Engineer: The target is the PTS system fructose subfamily IIA component: MKNAVILTGHGQIASGIYSSVKMIAGEFENIRICEFKEGENYEKLDEKLEKAYEDLKAYDNIVVLADIGGGTPFNRAVLSLSKYDKISFVSGVNFEMLYYALTSEIADLDLYIKDIIDHAKASVFRFE

The starting antibody Fv, with heavy (HC) and light (LC) chains each numbered sequentially, is: VH: QVQLVQSGAEVKKPGASVKVSCKASGYTFTNYYIHWVRQAPGQGLEWVGWINPASGSTFYAQKFRGRVTMTRDTSISTAYMELSRLRSDDTAVYYCARAPIVLGTGGLDYWGRGTLVTVSS VL: QAVLTQPPSVSGAPGQRVTISCTGSSSDIFGQVFIHWYQQLPGTAPKLLIYGDNYRPSGVPDRFSGSKSGTSASLAITGLQAEDEADYYCQSSKEIYTEPVFGGGTQLTVL

Predicted complex (target, then binder):
Amino acid sequence: MKNAVILTGHGQIASGIYSSVKMIAGEFENIRICEFKEGENYEKLDEKLEKAYEDLKAYDNIVVLADIGGGTPFNRAVLSLSKYDKISFVSGVNFEMLYYALTSEIADLDLYIKDIIDHAKASVFRFE
Amino acid sequence: QVQLVQSGAEVKKPGASVKVSCKASGYTFTNYYIHWVRQAPGQGLEWVGWINPASGSTFYAQKFRGRVTMTRDTSISTAYMELSRLRSDDTAVYYCARAPIVLGTGGLDYWGRGTLVTVSS
Amino acid sequence: QAVLTQPPSVSGAPGQRVTISCTGSSSDIFGQVFIHWYQQLPGTAPKLLIYGDNYRPSGVPDRFSGSKSGTSASLAITGLQAEDEADYYCQSSKEIYTEPVFGGGTQLTVL
């Protein structure tokens, strides 16, 4: 088993982006969603993140995708999960970042992360 | 050895502007936010704002919004804070400090020695 | 944002344990912030002592510890030494687009 995703963010952004991927490409087993809801404290978010890791730890690599860098979901994920091996943390998630994170079979963690970031950046363009 | 070296003391009149520099060394400048914190004589610490050196994005305390501008020059690893329309109650030591991106607005692990700005008529 | 209240001063004898409190205005908010602690020796810049509620940076002795519960955070200093005489500030932070808040500071005197 190769790559898995922990998708996190403020409010409903995580489930929202995944709903678009699910609509187009179907259900994935290699994902867990950890939403940071209004009024929620860090301890509850940390519990969600640790459970998501436990559910996915059989995969070779795990990437945490977050809505914004320096936001609570990103910060708590790094602080809670950096103790584990073969895990990486990426901000600025969009549809293509998530899609390629779920479907990529790249085994090398650094190349896997570079590839999903490159696809995410390239997907942003202005129509001519 | 992480260092933040600040520019020297300044004496200004009310209504003037001051620009304080903070030169970083010993680490990758764009990997850490630079925060500015001031301390009036005999008083506590007051947060002024941050700059993300990678993007140039800034966020300022509401109290200073409209009077403060933070900039950086990545080619010389230097951050700047400019405060305009100075008042006597802006007299303070102005510190720069860095924070890891993952701690957002806190965890200021290395500080400059401070720059005294004195505003007097 | 929350106001952070610290006692203006605390004191202790060498070898004793002291605590410095940092109290927020609402328990809901306190569960959503990091608490950091800084030591400021006279005439010097602040030094990070505790970050993320209870983590010690490299080089900070383990006789310094932090904790957070409810609306309150505490800095504990055991084995008090003369060199610990300083001002101590707590700071709350949340995320990059919210203002962090400093406590008013606590002057520690070693008797």

Analyst: Every structure and binding effect discussed here is computed rather than measured.

Engineer: Does HC p.Gly104Ala improve binding to the target?

Analyst: No, it is a predicted regression. HC Gly104, in CDR-H3, only grazes target Gly70 and Asn75, and with alanine the complex cannot be placed reliably. The loop may need glycine's backbone freedom, but there are no new contacts to check that against.

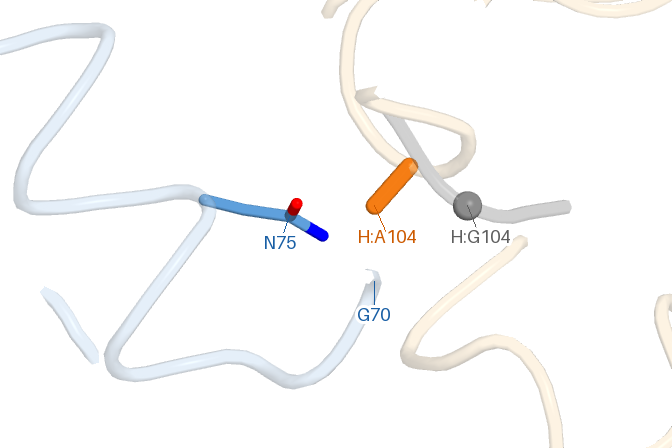
HC p.Gly104Ala, with the old side chain in gray, the new one in orange, and target Gly70 and Asn75 in blue. Only one of the repeated predictions is pictured each time, with dashes for its possible hydrogen bonds; the text follows the consensus of the predictions, so the two can differ.

Engineer: Would LC p.Phe34Met make the binder better?

Analyst: Probably, yes; predicted binding improves. In CDR-L1, the phenylalanine rests against target Tyr42, Asn75, Arg76 and Leu79, whereas methionine only brushes Tyr42, Arg76 and Leu79. Framework residue LC Lys68 gains a hydrogen bond to target Tyr42, and LC Glu95 settles against target Thr72, although HC Val102 loses its backbone bond to target Asn75. A flexible side chain may let its neighbors fit better than a rigid ring does. This candidate becomes the parent sequence.

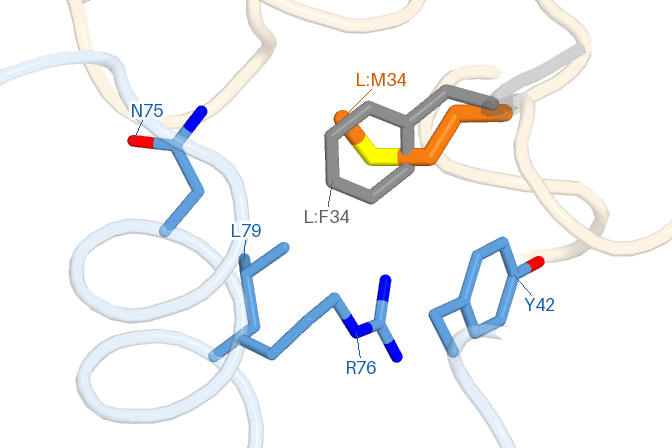
LC p.Phe34Met with target Tyr42, Asn75, Arg76 and Leu79.

Engineer: How would you sort LC p.Asp53Gln: stronger binder, weaker binder, or no change?

Analyst: Weaker binder, as modelled. This CDR-L2 aspartate hydrogen-bonds to target Tyr42, and glutamine keeps that bond while adding packing against the same residue. The contacts don't explain the decline, though losing the negative charge may matter.

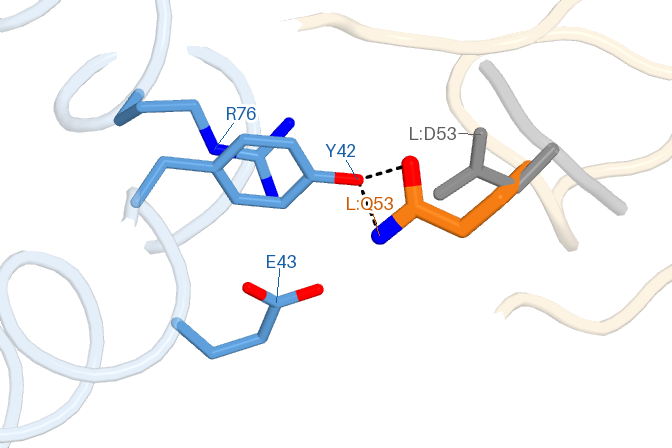
LC p.Asp53Gln with target Tyr42, Glu43 and Arg76.

Engineer: Is HC p.Val102Leu an improvement in binding?

Analyst: No, a computed regression. Valine in CDR-H3 sits against Phe74, Asn75 and Val78 on a target helix. Leucine covers target Phe74, Val78 and Leu79 and makes a backbone hydrogen bond to Asn75. LC Tyr55 also picks up target Leu79, but HC Ile101 comes off target Gly70. The longer side chain may shift the loop, gaining contact at one spot at another's expense.

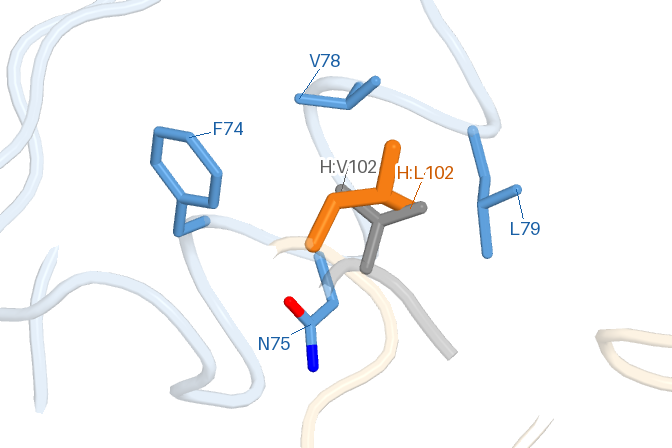
HC p.Val102Leu with target Phe74, Asn75, Val78 and Leu79.

Engineer: Would HC p.Ser57Asp together with LC p.Ile29Ser make a better binder?

Analyst: Probably, yes, according to the prediction. Neither HC position 57 in CDR-H2 nor LC position 29 in CDR-L1 touches the target consistently, before or after. Elsewhere, LC Met34 gains packing against target Leu79, and LC Glu95 loses it against target Thr72. That offers no clear explanation, and neither mutation can be credited alone. Both enter the parent sequence.

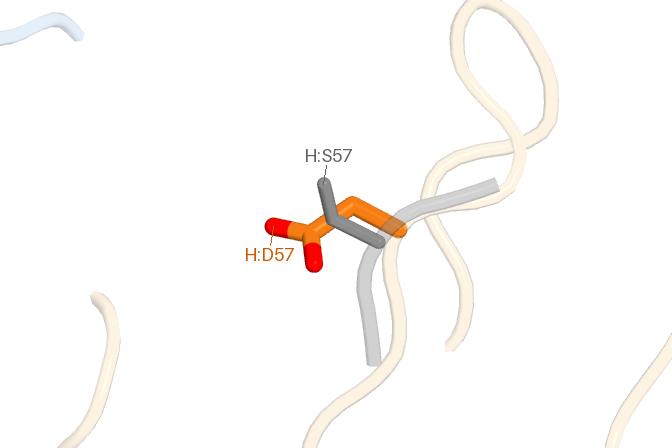
HC p.Ser57Asp, with no target residue near enough to draw.

Engineer: Stronger, weaker or no change for LC p.Gly31Tyr with LC p.Met34Thr?

Analyst: A much weaker binder is predicted. In CDR-L1, tyrosine keeps glycine's backbone-to-backbone hydrogen bond with target Tyr42 and adds contact with Asn41. Threonine trades methionine's packing against target Tyr42 and Leu79 for a hydrogen bond to Arg76. LC Tyr55 and LC Glu95 gain some packing, while HC Ile101 leaves target Gly70. Lost hydrophobic contact or added bulk could be responsible; this pair doesn't separate them.

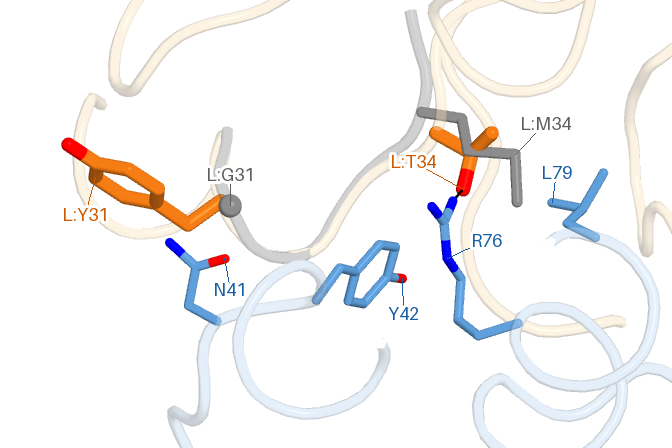
LC p.Gly31Tyr and LC p.Met34Thr with target Asn41, Tyr42, Arg76 and Leu79.

Engineer: Does combining HC p.Gly104Val and LC p.Gln32Arg improve binding?

Analyst: No, it models as a large regression. LC Gln32, in CDR-L1, lies against target Gly39, hydrogen-bonds to that residue's backbone, and uses its own backbone to bond to target Tyr42. Arginine replaces all this with packing against target Phe36 and Glu40. HC Val104 reaches target Gly70, where glycine only skimmed Asn75, but HC Ile101 loses Gly70 and LC Met34 loses target Leu79. The missing hydrogen bonds are a plausible cost, though either mutation could contribute.

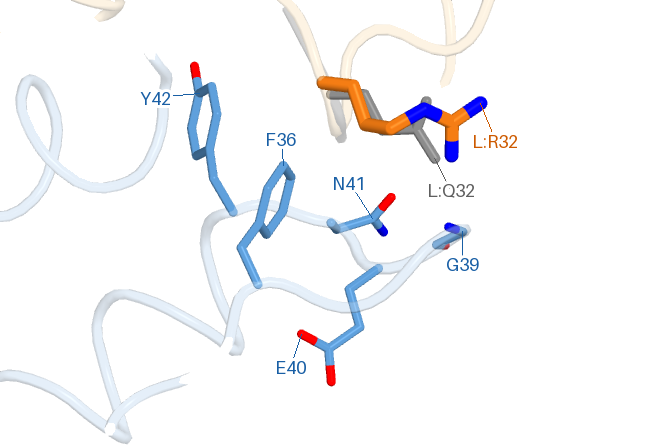
LC p.Gln32Arg with target Phe36, Gly39, Glu40, Asn41 and Tyr42.

Engineer: Would the binder be better with LC p.Ser93Tyr?

Analyst: Probably not; the prediction looks far worse. This CDR-L3 serine makes only glancing contact with target Tyr42, and the tyrosine candidate yields no dependable bound structure. A large ring may not fit within the loop, but that is an inference.

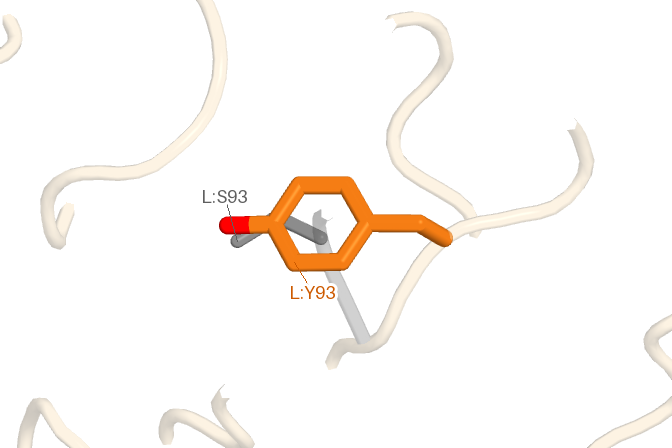
LC p.Ser93Tyr overlaid on the parent sequence's pose, with no target residue close enough to show.

Engineer: Which bin does LC p.Val33Leu fall into: stronger, weaker or unchanged?

Analyst: Weaker, by the computation. Both side chains only brush target Tyr42, but neighboring LC Gln32 loses its hydrogen bond to the backbone of target Gly39. Compact, beta-branched valine may help hold CDR-L1 in the shape that bond requires.

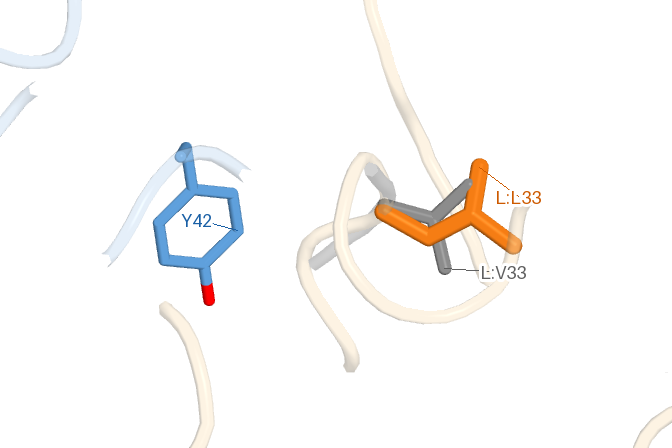
LC p.Val33Leu with target Tyr42.

Engineer: Does HC p.Ala54Ser represent an improvement?

Analyst: No; predicted binding is about the same. Neither residue at this CDR-H2 position has lasting contact with the target, so the added hydroxyl apparently has little to act on. The parent sequence keeps alanine.

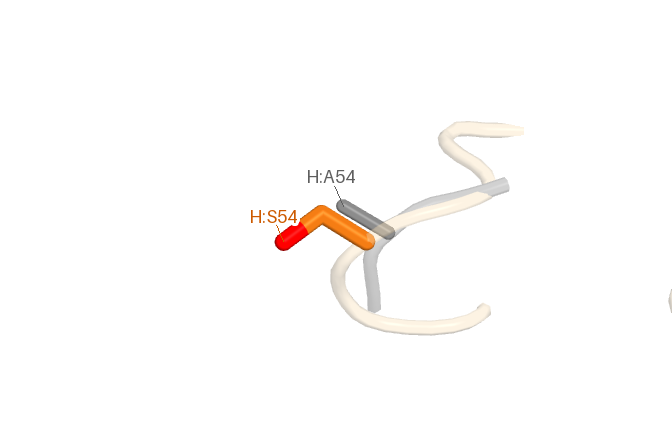
HC p.Ala54Ser, with no target residue within drawing range.

Engineer: Would LC p.Gly31Leu make the binder better?

Analyst: Probably not; it looks much worse in the model. Glycine's backbone bond with target Tyr42 disappears, and leucine merely grazes Asn41 and Tyr42. HC Val102 regains its backbone bond to target Asn75, but HC Ile101 loses target Gly70 and LC Met34 loses target Leu79. Together with the earlier tyrosine candidate, this suggests that bulk here disturbs the wider fit, whether or not the Tyr42 bond survives.

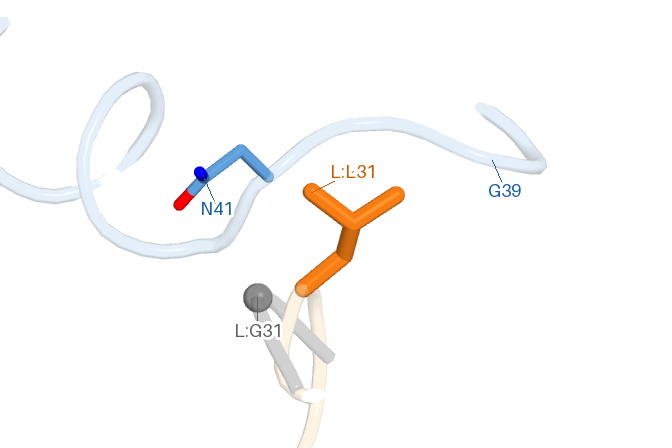
LC p.Gly31Leu with target Gly39 and Asn41.

Engineer: Sort LC p.Glu95Tyr: stronger binder, weaker binder, or no change.

Analyst: A far weaker binder is expected. This CDR-L3 glutamate hydrogen-bonds to target His10 and to both the side chain and backbone of Thr72, while lying against Gly71. With tyrosine, no trustworthy binding arrangement emerges. A carboxylate can accept several hydrogen bonds at once, which a bulky phenol probably cannot reproduce here.

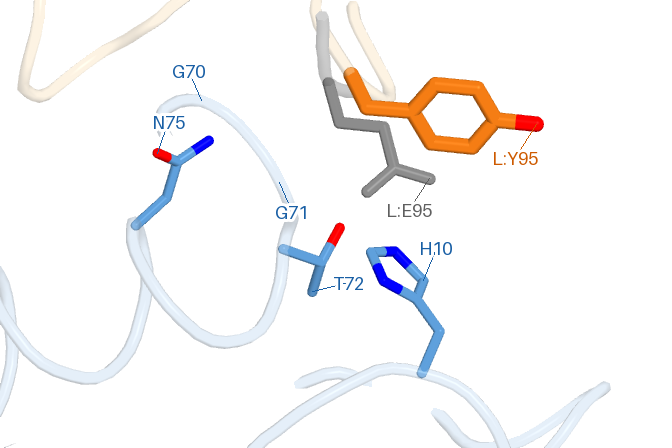
LC p.Glu95Tyr overlaid on the parent sequence's pose, with target His10, Gly70, Gly71, Thr72 and Asn75.

Engineer: Is binding improved by LC p.Val33Trp plus LC p.Glu95Ser?

Analyst: No, the predicted regression is large. Serine loses glutamate's bonds to target His10 and Thr72 and only skims Gly70 and Gly71, presumably being too short. Tryptophan, like valine, hardly meets target Tyr42. LC Gln32 also loses its bond to target Gly39, and LC Met34 its packing against target Leu79. Both positions have already been sensitive to change, so the cost cannot be assigned to just one.

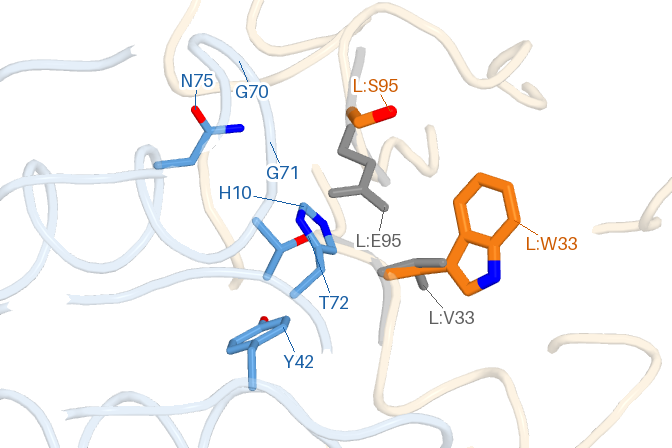
LC p.Glu95Ser and LC p.Val33Trp with target His10, Tyr42, Gly70, Gly71, Thr72 and Asn75.

Engineer: Would HC p.Ile101Ser with LC p.Gln32Val be better?

Analyst: Probably not; modelled binding is worse. In CDR-H3, isoleucine covers target Gly69 and Gly70, whereas serine makes only faint contact with Gly70 and Asn75. Valine loses glutamine's bonds to target Gly39 and Tyr42, lightly touching Glu40, Asn41 and Tyr42. LC Glu95 gains packing against target His10, and LC Met34 loses target Leu79. Each mutation removes an interaction, so both may contribute.

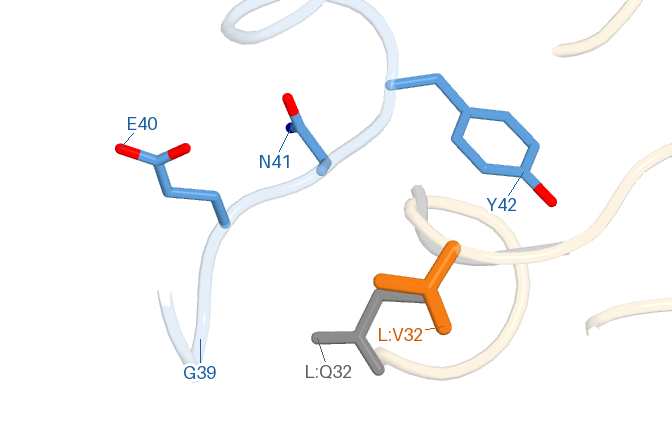
LC p.Gln32Val with target Gly39, Glu40, Asn41 and Tyr42.

Engineer: Is LC p.Lys94Glu stronger, weaker or unchanged?

Analyst: Much weaker, in the prediction. This CDR-L3 lysine bonds through its backbone to target Tyr42, while glutamate holds no stable contact. LC Gln32 loses its bond to target Gly39, and HC Val102 and LC Met34 lose packing against target Asn75 and Leu79, respectively. The reversed charge may repel the acidic target stretch containing Glu40 and Glu43, or reshape the binder's loop.

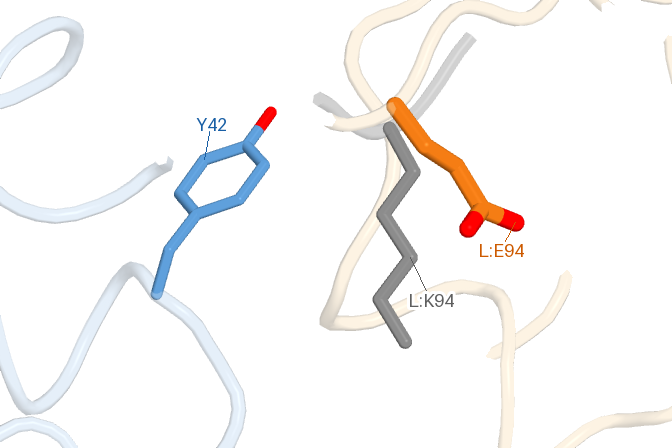
LC p.Lys94Glu with target Tyr42.

Engineer: Does HC p.Thr105Gly improve binding?

Analyst: Yes, it is a predicted improvement. Neither threonine nor glycine at this CDR-H3 position steadily engages the target, and LC Met34 loses its packing against target Leu79, so the contacts don't account for the gain. Glycine may let the loop relax. The mutation joins the parent sequence.

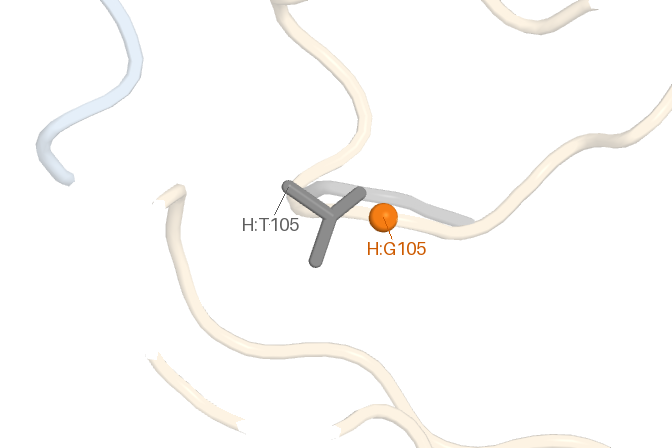
HC p.Thr105Gly, with no target residue near enough to appear.

Engineer: Which design is best overall?

Analyst: The one carrying HC p.Ser57Asp, HC p.Thr105Gly, LC p.Ile29Ser and LC p.Phe34Met. It is predicted to bind far better than the start, with moderate confidence in its interface. Its sequence is: VH: QVQLVQSGAEVKKPGASVKVSCKASGYTFTNYYIHWVRQAPGQGLEWVGWINPASGDTFYAQKFRGRVTMTRDTSISTAYMELSRLRSDDTAVYYCARAPIVLGGGGLDYWGRGTLVTVSS VL: QAVLTQPPSVSGAPGQRVTISCTGSSSDSFGQVMIHWYQQLPGTAPKLLIYGDNYRPSGVPDRFSGSKSGTSASLAITGLQAEDEADYYCQSSKEIYTEPVFGGGTQLTVL

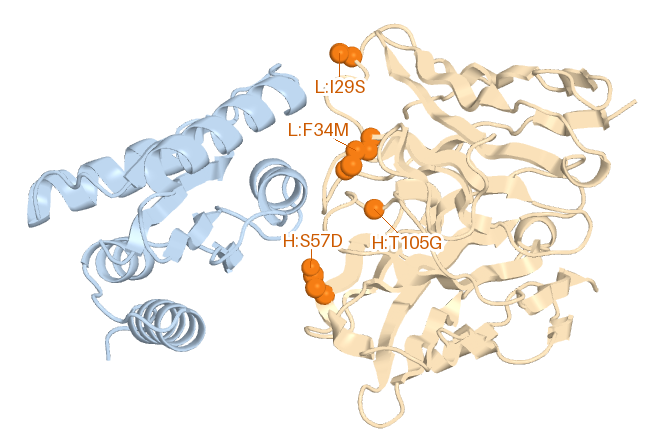
The whole final complex, with the target in pale blue, the binder in pale orange, and side chains that differ from the start as orange spheres.

Engineer: What does this target want from a binder?

Analyst: The predictions favor polar anchors alongside compact hydrophobic contacts. Glutamate at LC 95 bonds to target His10 and Thr72, while LC Ile96 pairs backbones with target Gly70. Target Tyr42 takes hydrogen bonds from the LC Gly31 backbone, LC Asp53 and LC Lys68, and packs with LC 34, where methionine is preferred to phenylalanine. Glutamine at LC 32 bonds to the backbone of target Gly39. On the hydrophobic side, HC Ile101 covers target Gly69 and Gly70, HC Val102 fits the helix around target Phe74 and Val78, and HC Leu103 meets target Leu79.

They disfavor larger side chains at LC 31, 33 and 93 and HC 102 and 104, reversing the charge of LC Lys94, and replacing LC Glu95 or LC Asp53. The favored changes leave the anchoring residues in place and adjust those around them; extra contact alone does not mean stronger predicted binding.